User: The target is a cyclic nucleotide-binding domain-containing protein from Chloroflexota, possibly just one domain of it. The binder is a nanobody, numbered sequentially along its chain.

Target: MAASPKFRQRYGKSQVIFEEGSIGSEMYLIHSGRVLLSVRRNETEQTPLVVLNPGDFFGEMALVDDSPRSTTAAAVEDDTELIVIDRPRFLFMVRQQPEFALSLMHTLCQRLRDMDKRLSPDGASS

Starting nanobody: EVQLVESGGGLVQAGGSLRLSCVASGISLSLLIMAWYRQPPGNERDWVATIVSRLIIYADSVKGRFTVSRDNAKNTLYLQMNSLEPEDTATYYCWDLLLPIWGQGTLVTVSS

The predicted pose of the binder on its target:
């Protein structure tokens, strides 16, 4: 069966999943492949932030607080497959398994710690 | 039709081990957002473990004794149960949080 469930999406190398500033409310879980998150430095240049791997989530801020996309997300390689989680499905998953929410928080906390490290407290980048 | 099928249950002595399998049919599941539950005889279904990506969270009653693993090539989720106790006697179910479907269950009986 070649049927593609609504919540699974496949992307090719360099294909954009969403752009910084756009409106969306879905978050994504990476099933296979990798995703680059970046931000605009200026009208024509992007600053890479992080490459996400299978099992990572992204896009969750827009799902949680309705803010515009804070980054551009693009597939790094062909056959990148994402699981799409919209707000109704997210709320259903949390209601059924509150531990799902803990795992998301754990991931976000780890990302905050990683960002703190890149901003370095040793004064080199102030 | 998408189904989850549990297997590997049976009768085992206290202190023993069993490995349960959960196989998805009908589609290729991610095996990234799933859970194990169990239903002791005459009781409500209890949570055992939740799998979200690389993070696996266990109920306190099984922590250290049960281990979840998966084999994406075989589209299979496993529950390795060690140091089994009579209180672990239950029908064990896997559950897919993305496609909220239940398996049929596999009975584990742990005797003294």
């Amino acid at each position: 069966m070649a049927a593609s469930p609504k919540f699974r999406q496949r992307y090719g190398k360099s294909q954009v999943i969403f752009e910084e500033g756009s409106i969306g409310s879905e978050m994504y879980l990476i099933h296979s492949g990798r995703v680059l998150l970046s931000v605009r430095r200026n009208e024509t240049e992007q600053t890479p932030l992080v490459v996400l791997n299978p099992g990572d989530f992204f896009g969750e801020m827009a799902l949680v607080d309705d803010s515009p996309r804070s980054t551009t997300a693009a597939a790094v390689e062909d056959d990148t497959e994402l699981i799409v989680i919209d707000r109704p499905r997210f709320l259903f998953m949390v209601r059924q398994q509150p531990e799902f929410a803990l795992s998301l928080m754990h991931t976000l906390c780890q990302r905050l710690r990683d960002m703190d490290k890149r901003l370095s407290p040793d004064g080199a980048s102030s | 039709e998408v189904q989850l099928v549990e297997s590997g249950g049976g009768l085992v002595q206290a202190g023993g081990s069993l490995r349960l399998s959960c196989v998805a049919s009908g589609i290729s599941l991610s095996l990234l957002i799933m859970a194990w539950y169990r239903q002791p005889p005459g009781n409500e279904r209890d949570w055992v473990a939740t799998i979200v990506s690389r993070l696996i969270i266990y109920a306190d009653s099984v922590k250290g004794r049960f281990t979840v693993s998966r084999d994406n090539a075989k589209n299979t989720l496993y529950l390795q149960m060690n140091s089994l106790e009579p209180e672990d006697t239950a029908t064990y179910y896997c559950w897919d949080l993305l496609l909220p479907i239940w398996g049929q269950g596999t009975l584990v009986t742990v005797s003294s």

What is the site like?

Reply: It spans helices, strands and loops of the target. Hydrophobic residues such as Leu29, Ile83, Met93 and Phe100 mix with polar ones such as His31, Asp56, Gln97 and Ser103. All structures and outcomes here are computational predictions, not measured in any experiment. Each variant is compared with the template, the best design so far, and replaces it only by ranking higher.

User: What does I27S+S30G do in CDR1?

Reply: It ranks higher and becomes the template. The starting nanobody cannot be placed reliably on the target, whereas this variant can. Binder Ser27 has no consistent partner and Gly30 only grazes target His31, so direct contacts explain little. Smaller side chains may let the loop settle, but neither mutation can be credited alone.

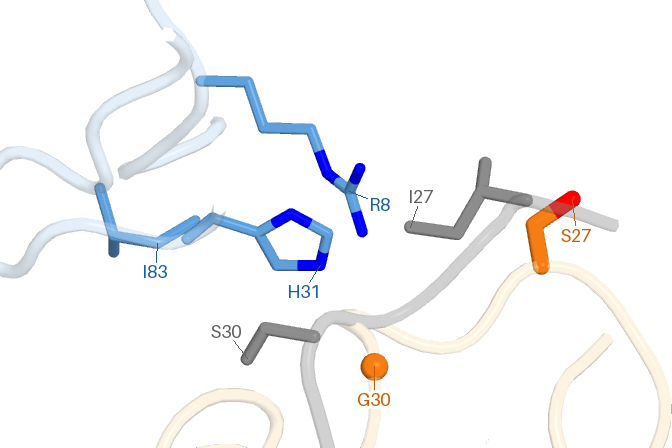
I27S+S30G near target Arg8, His31 and Ile83, with old side chains gray, new ones orange and target residues blue. In every panel, a dashed line is a polar contact in that particular model; a bond that most other predictions lack is treated as absent in the text.

User: What about S53I+L97D, in CDR2 and CDR3?

Reply: Predicted affinity decreases sharply, and the pose becomes uncertain. In the template, binder Ser53 hydrogen-bonds to the backbone of target Gly55, while binder Leu97 rests against target Met93, Gln96, Gln97 and Phe100. Isoleucine cannot form that bond, and aspartate brings charge to a partly oily surface. Either could be responsible.

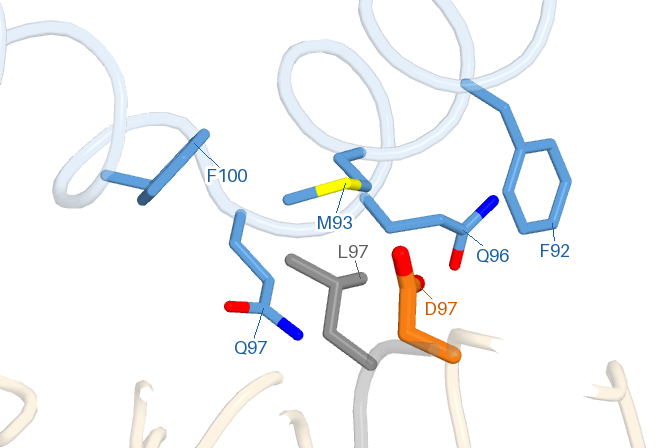
L97D beside target Met93, Gln96, Gln97 and Phe100.

User: And S53M+L98Q, in the same loops?

Reply: This ranks far lower, with no dependable placement. Methionine removes the binder's Ser53 hydroxyl, and polar glutamine replaces the Leu98 that lies against target Ile83 and Met93. Crowding at 53 and lost hydrophobic contact at 98 are both plausible causes.

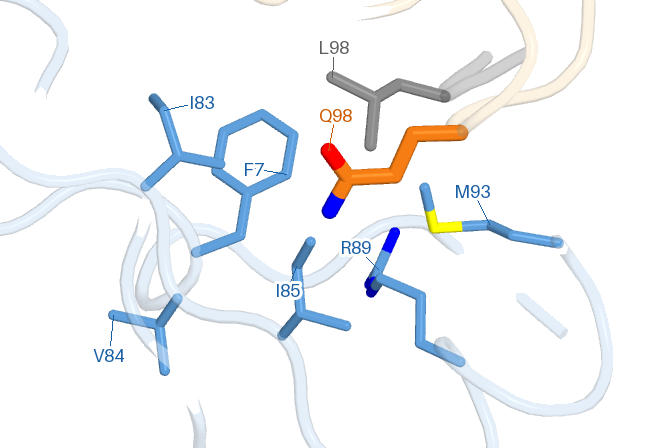
L98Q near target Ile83, Arg89 and Met93.

User: How does S53A+W95Y, also in CDR2 and CDR3, compare?

Reply: It ranks about level, so the template stays. Binder Ala53 loses the hydrogen bond but still meets target Gly55. Binder Trp95 lies along target Gln96 and Gln97, whereas the smaller tyrosine just brushes Gln96. The serine's bond therefore looks dispensable, and small size may matter more at 53.

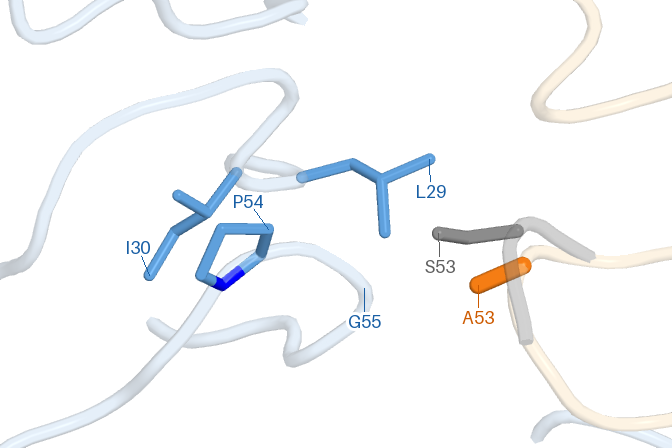
S53A beside target Pro54 and Gly55.

User: What happens with L55R in CDR2?

Reply: It is predicted to strengthen binding and is carried forward. Like leucine, binder Arg55 lies against target Ser103 and His106, but it adds a hydrogen bond to His106. A long side chain with a polar tip seems well suited to this polar helix face.

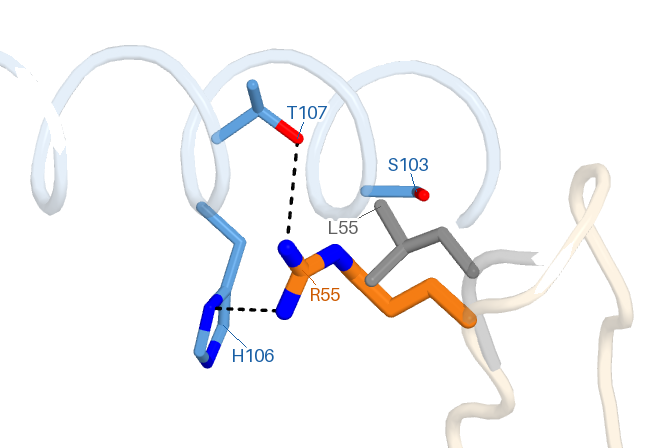
L55R beside target Ser103, His106 and Thr107.

User: What about I33V+V52I+I57Y, across CDR1 and CDR2?

Reply: Predicted affinity increases, making this the template. Binder Val33 keeps target Met93 but gives up Leu29 and Phe100. Binder Ile52 adds target Phe57 and Glu99 to valine's contacts with Phe100 and Ser103. Binder Tyr57 retains target Leu102 and Ser103, reaches Glu99 and hydrogen-bonds to the Ser103 backbone. Broader coverage of that helix may help, though the individual contributions are unresolved.

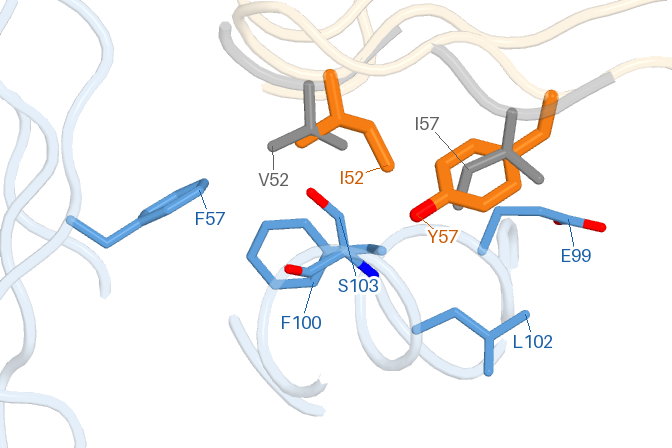
V52I and I57Y with target Phe57, Glu99, Phe100, Leu102 and Ser103.

User: And S27I+A35F in CDR1?

Reply: The variant is predicted to bind far more weakly, and its position on the target is unclear. In the current template, the backbone of binder Ser27 hydrogen-bonds to target Arg8, and binder Ala35 lightly touches target Gln97. Phenylalanine may be too bulky there, but Ile27 also restores a residue of the poorly placed starting design.

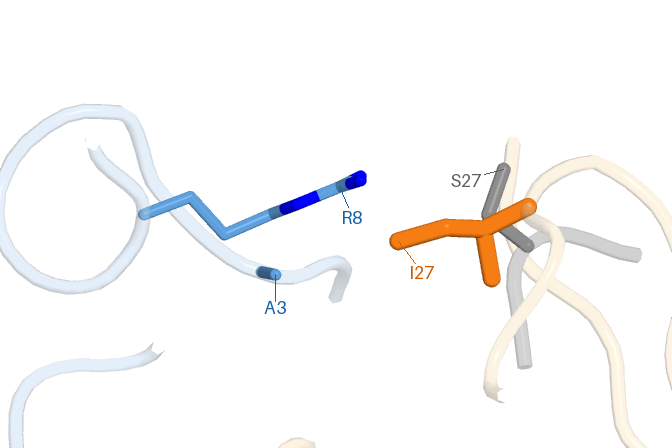
S27I near target Ala3 and Arg8.

User: What does I52V+L98D do, in CDR2 and CDR3?

Reply: It ranks much lower. Binder Val52 keeps the same target partners as isoleucine. Binder Asp98 forms a salt bridge with target Arg89, but loses leucine's backbone hydrogen bond to that residue and its contacts with Ile83, Ile85 and Met93. Position 98 is the likelier cause, since a salt bridge may not repay placing charge on a hydrophobic patch.

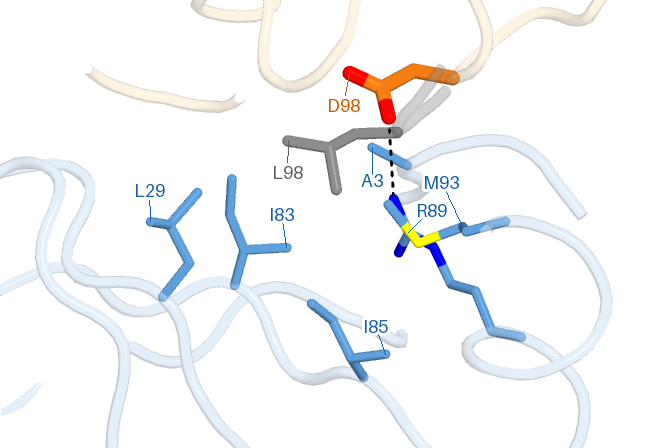
L98D among target Ile83, Ile85, Arg89 and Met93.

User: How about L32Y+T50I+L99N, one mutation in each CDR?

Reply: Predicted affinity is essentially unchanged, and the template stands. Binder Tyr32 keeps leucine's contacts with target Leu29 and His31, extends to Pro54 and Gly55, and hydrogen-bonds to the His31 backbone. Binder Ile50 still touches target Gln97 but lacks threonine's hydrogen bond. Binder Asn99 loses leucine's faint contact with target Phe7 and Arg89. Gains and losses may cancel.

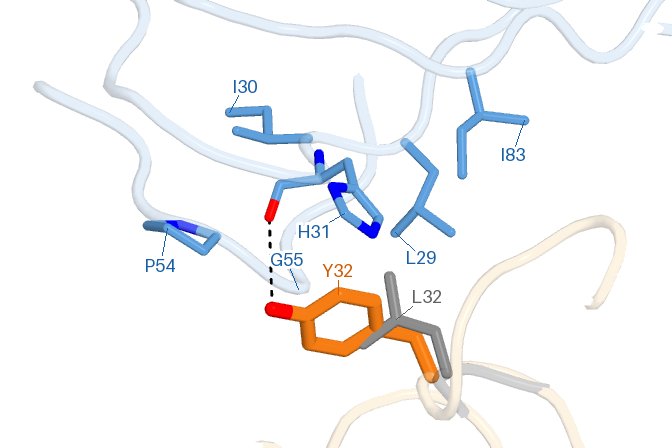
L32Y with target Leu29, His31, Pro54 and Gly55.

User: And R54V in CDR2?

Reply: This mutation is predicted to weaken binding. Binder Arg54 makes a salt bridge with target Asp56 and a hydrogen bond to the Pro54 backbone. Valine, short and uncharged, makes no lasting contact, which suggests that arginine's reach and charge both matter.

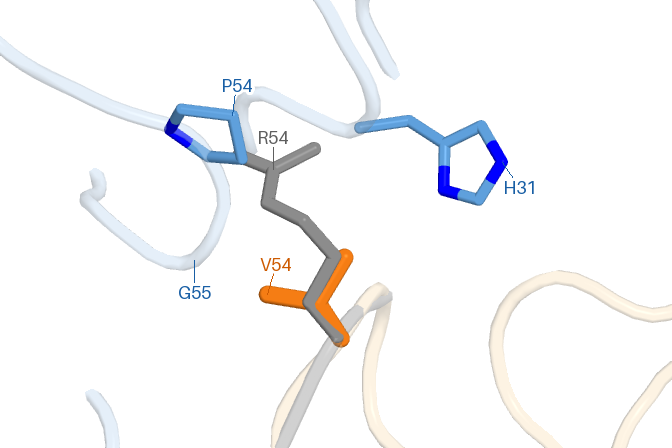
R54V near target His31, Pro54 and Gly55, with the old binder laid onto the new pose.

User: What about I52L in CDR2?

Reply: Predicted affinity falls steeply. Binder Leu52 still meets target Glu99, Phe100 and Ser103 but loses Phe57. That modest change hardly explains so large a drop. Shape may count, since isoleucine and valine branch next to the backbone and leucine branches farther out.

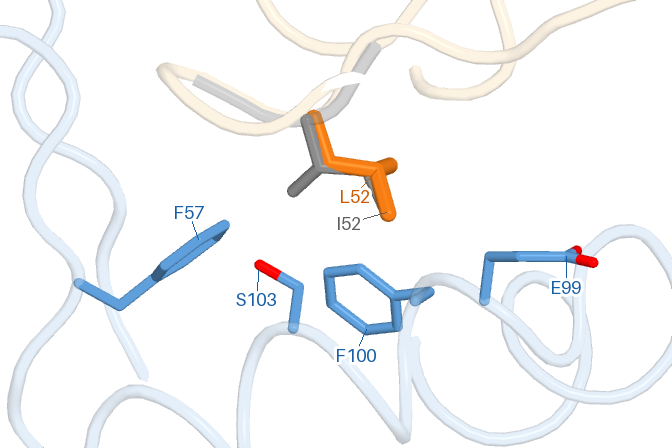
I52L with target Phe57, Glu99, Phe100 and Ser103.

User: How does L97F+L99Y fare in CDR3?

Reply: It is predicted to impair binding severely. Binder Phe97 keeps only target Gln97, losing leucine's contacts with Met93 and Gln96. Binder Tyr99 skims target Phe7 and Arg89 much as leucine does, and binder Leu98 loses target Ile85. A rigid ring may fit poorly at 97, although the pairing leaves that unproven.

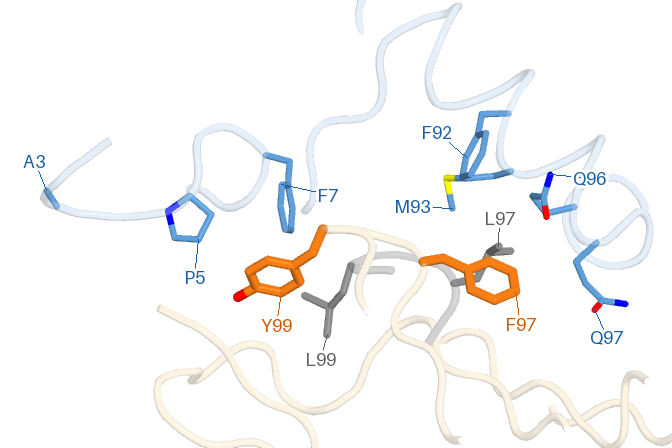
L97F+L99Y near target Phe7, Met93, Gln96 and Gln97.

User: And I52W in CDR2?

Reply: It ranks far below the template. Binder Trp52 trades target Glu99 for Met27 and Leu29, and hydrogen-bonds to Ser103. However, binder Trp47, Ser53 and Arg54 lose interactions with target Gln97, Gly55 and Pro54, respectively. The large ring probably makes its contacts by displacing its neighbours.

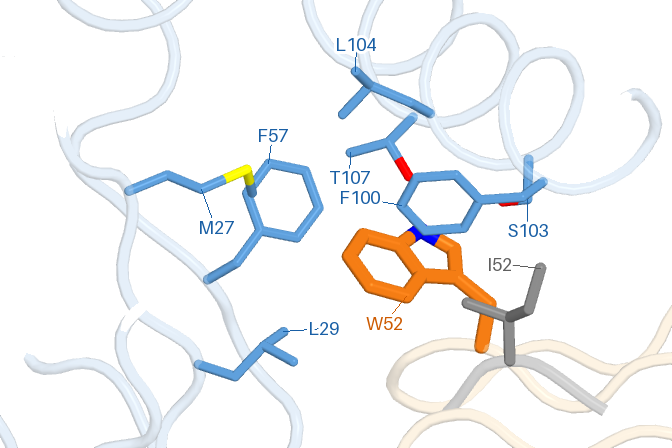
I52W among target Met27, Leu29, Phe57, Phe100 and Ser103.

User: What does L32D+P100I do, in CDR1 and CDR3?

Reply: Predicted affinity decreases. Binder Asp32 stays against target Leu29, reaches Ile83 and replaces leucine's close contact with His31 by a hydrogen bond. Binder Ile100 touches target Phe92, as proline does. Charge beside hydrophobic residues could be costly, as could losing proline's hold on the loop's shape.

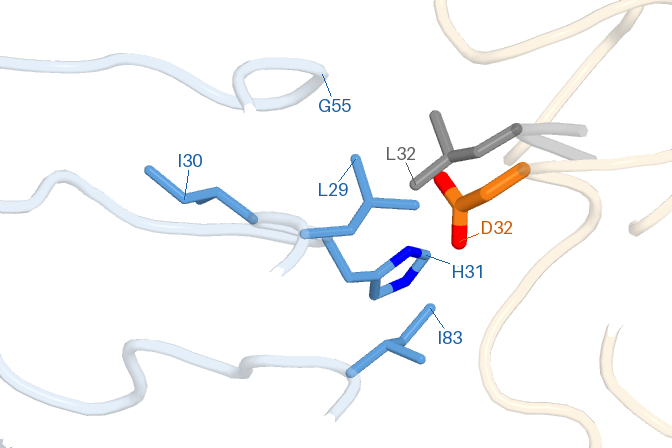
L32D with target Leu29, His31 and Ile83.

User: What about L29D+R55S, in CDR1 and CDR2?

Reply: The pair is predicted to weaken binding greatly. Binder Asp29 keeps target Ile83 but loses leucine's contact with Phe7. Binder Ser55 no longer engages target Ser103 or His106, probably because it is too short. This agrees with the earlier gain from Arg55, though charge at 29 may also hurt.

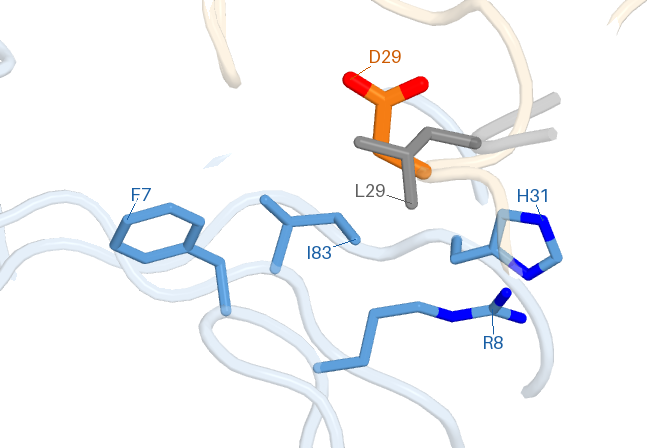
L29D near target Phe7, Arg8 and Ile83.

User: And S27T+Y57W, in those same loops?

Reply: It ranks lower. Binder Thr27 keeps the backbone hydrogen bond to target Arg8 and fits more closely against it. Binder Trp57 covers target Glu99, Leu102 and Ser103 as tyrosine does, but lacks the bond to the Ser103 backbone. Losing the hydroxyl is a plausible cause, though threonine cannot be excluded.

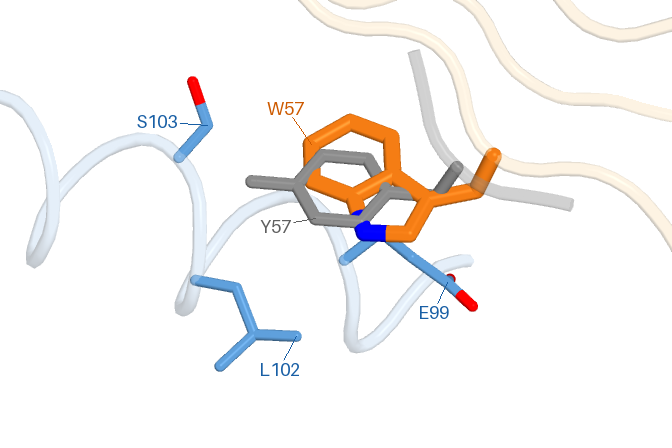
Y57W beside target Glu99, Leu102 and Ser103.

User: How does I52V+L98I, in CDR2 and CDR3, compare?

Reply: It is predicted to bind more tightly and becomes the template. Binder Val52 keeps target Phe100 and Ser103 while releasing Phe57 and Glu99. Binder Ile98 loses target Ile85 but retains Ile83, Met93 and the backbone bond to Arg89. Elsewhere, binder Arg55 gains hydrogen bonds to target Ser103, and binder Thr50 meets target Glu99, so the benefit may be indirect. Because Val52 appears in both variants, this also points to aspartate as the problem in I52V+L98D.

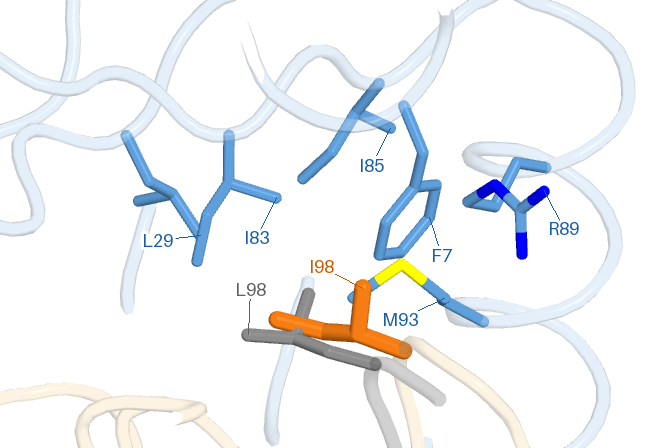
L98I among target Ile83, Ile85, Arg89 and Met93.

User: Which design is best overall?

Reply: That latest template, which ranks far above the start and has a confidently modelled interface. It carries I27S+S30G+I33V+L55R+I57Y+L98I, with position 52 back at valine.

Final nanobody: EVQLVESGGGLVQAGGSLRLSCVASGSSLGLLVMAWYRQPPGNERDWVATIVSRRIYYADSVKGRFTVSRDNAKNTLYLQMNSLEPEDTATYYCWDLILPIWGQGTLVTVSS

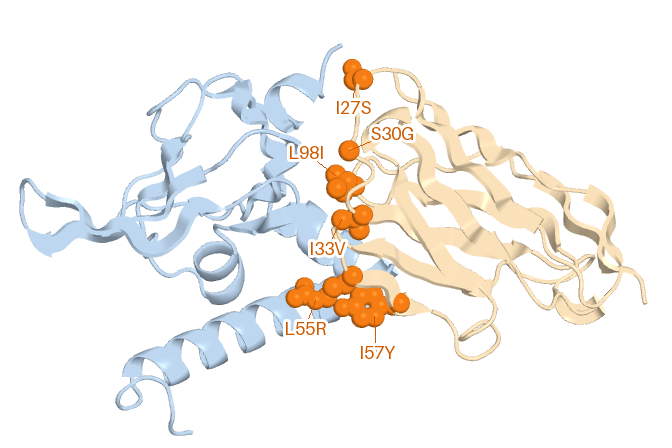
The whole final complex, with the target pale blue, the binder pale orange and side chains that differ from the start as orange spheres.

User: What does this target want from a binder?

Reply: The predictions favor aliphatic side chains on its hydrophobic surface: valine or isoleucine at binder 52 against target Phe100, leucine at binder 97 against target Met93, and isoleucine or leucine at binder 98 against target Ile83 and Met93.

On the polar surface, they favor arginine at binder 54 for target Asp56, and at binder 55 for the helix bearing Ser103, His106 and Thr107. Tyrosine at binder 57 adds a bond to that helix's backbone, while binder Tyr37, Trp47 and Thr50 hydrogen-bond to target Gln97. Small residues seem to suit binder 27, 30 and 53.

The clearest things to avoid in the binder are leucine or tryptophan at 52, valine at 54 and aspartate at 98. Less certainly, since they appear only in pairs, avoid charge at 29, 32 or 97, glutamine at 98, serine at 55, and bulk at 35, 53 or 97.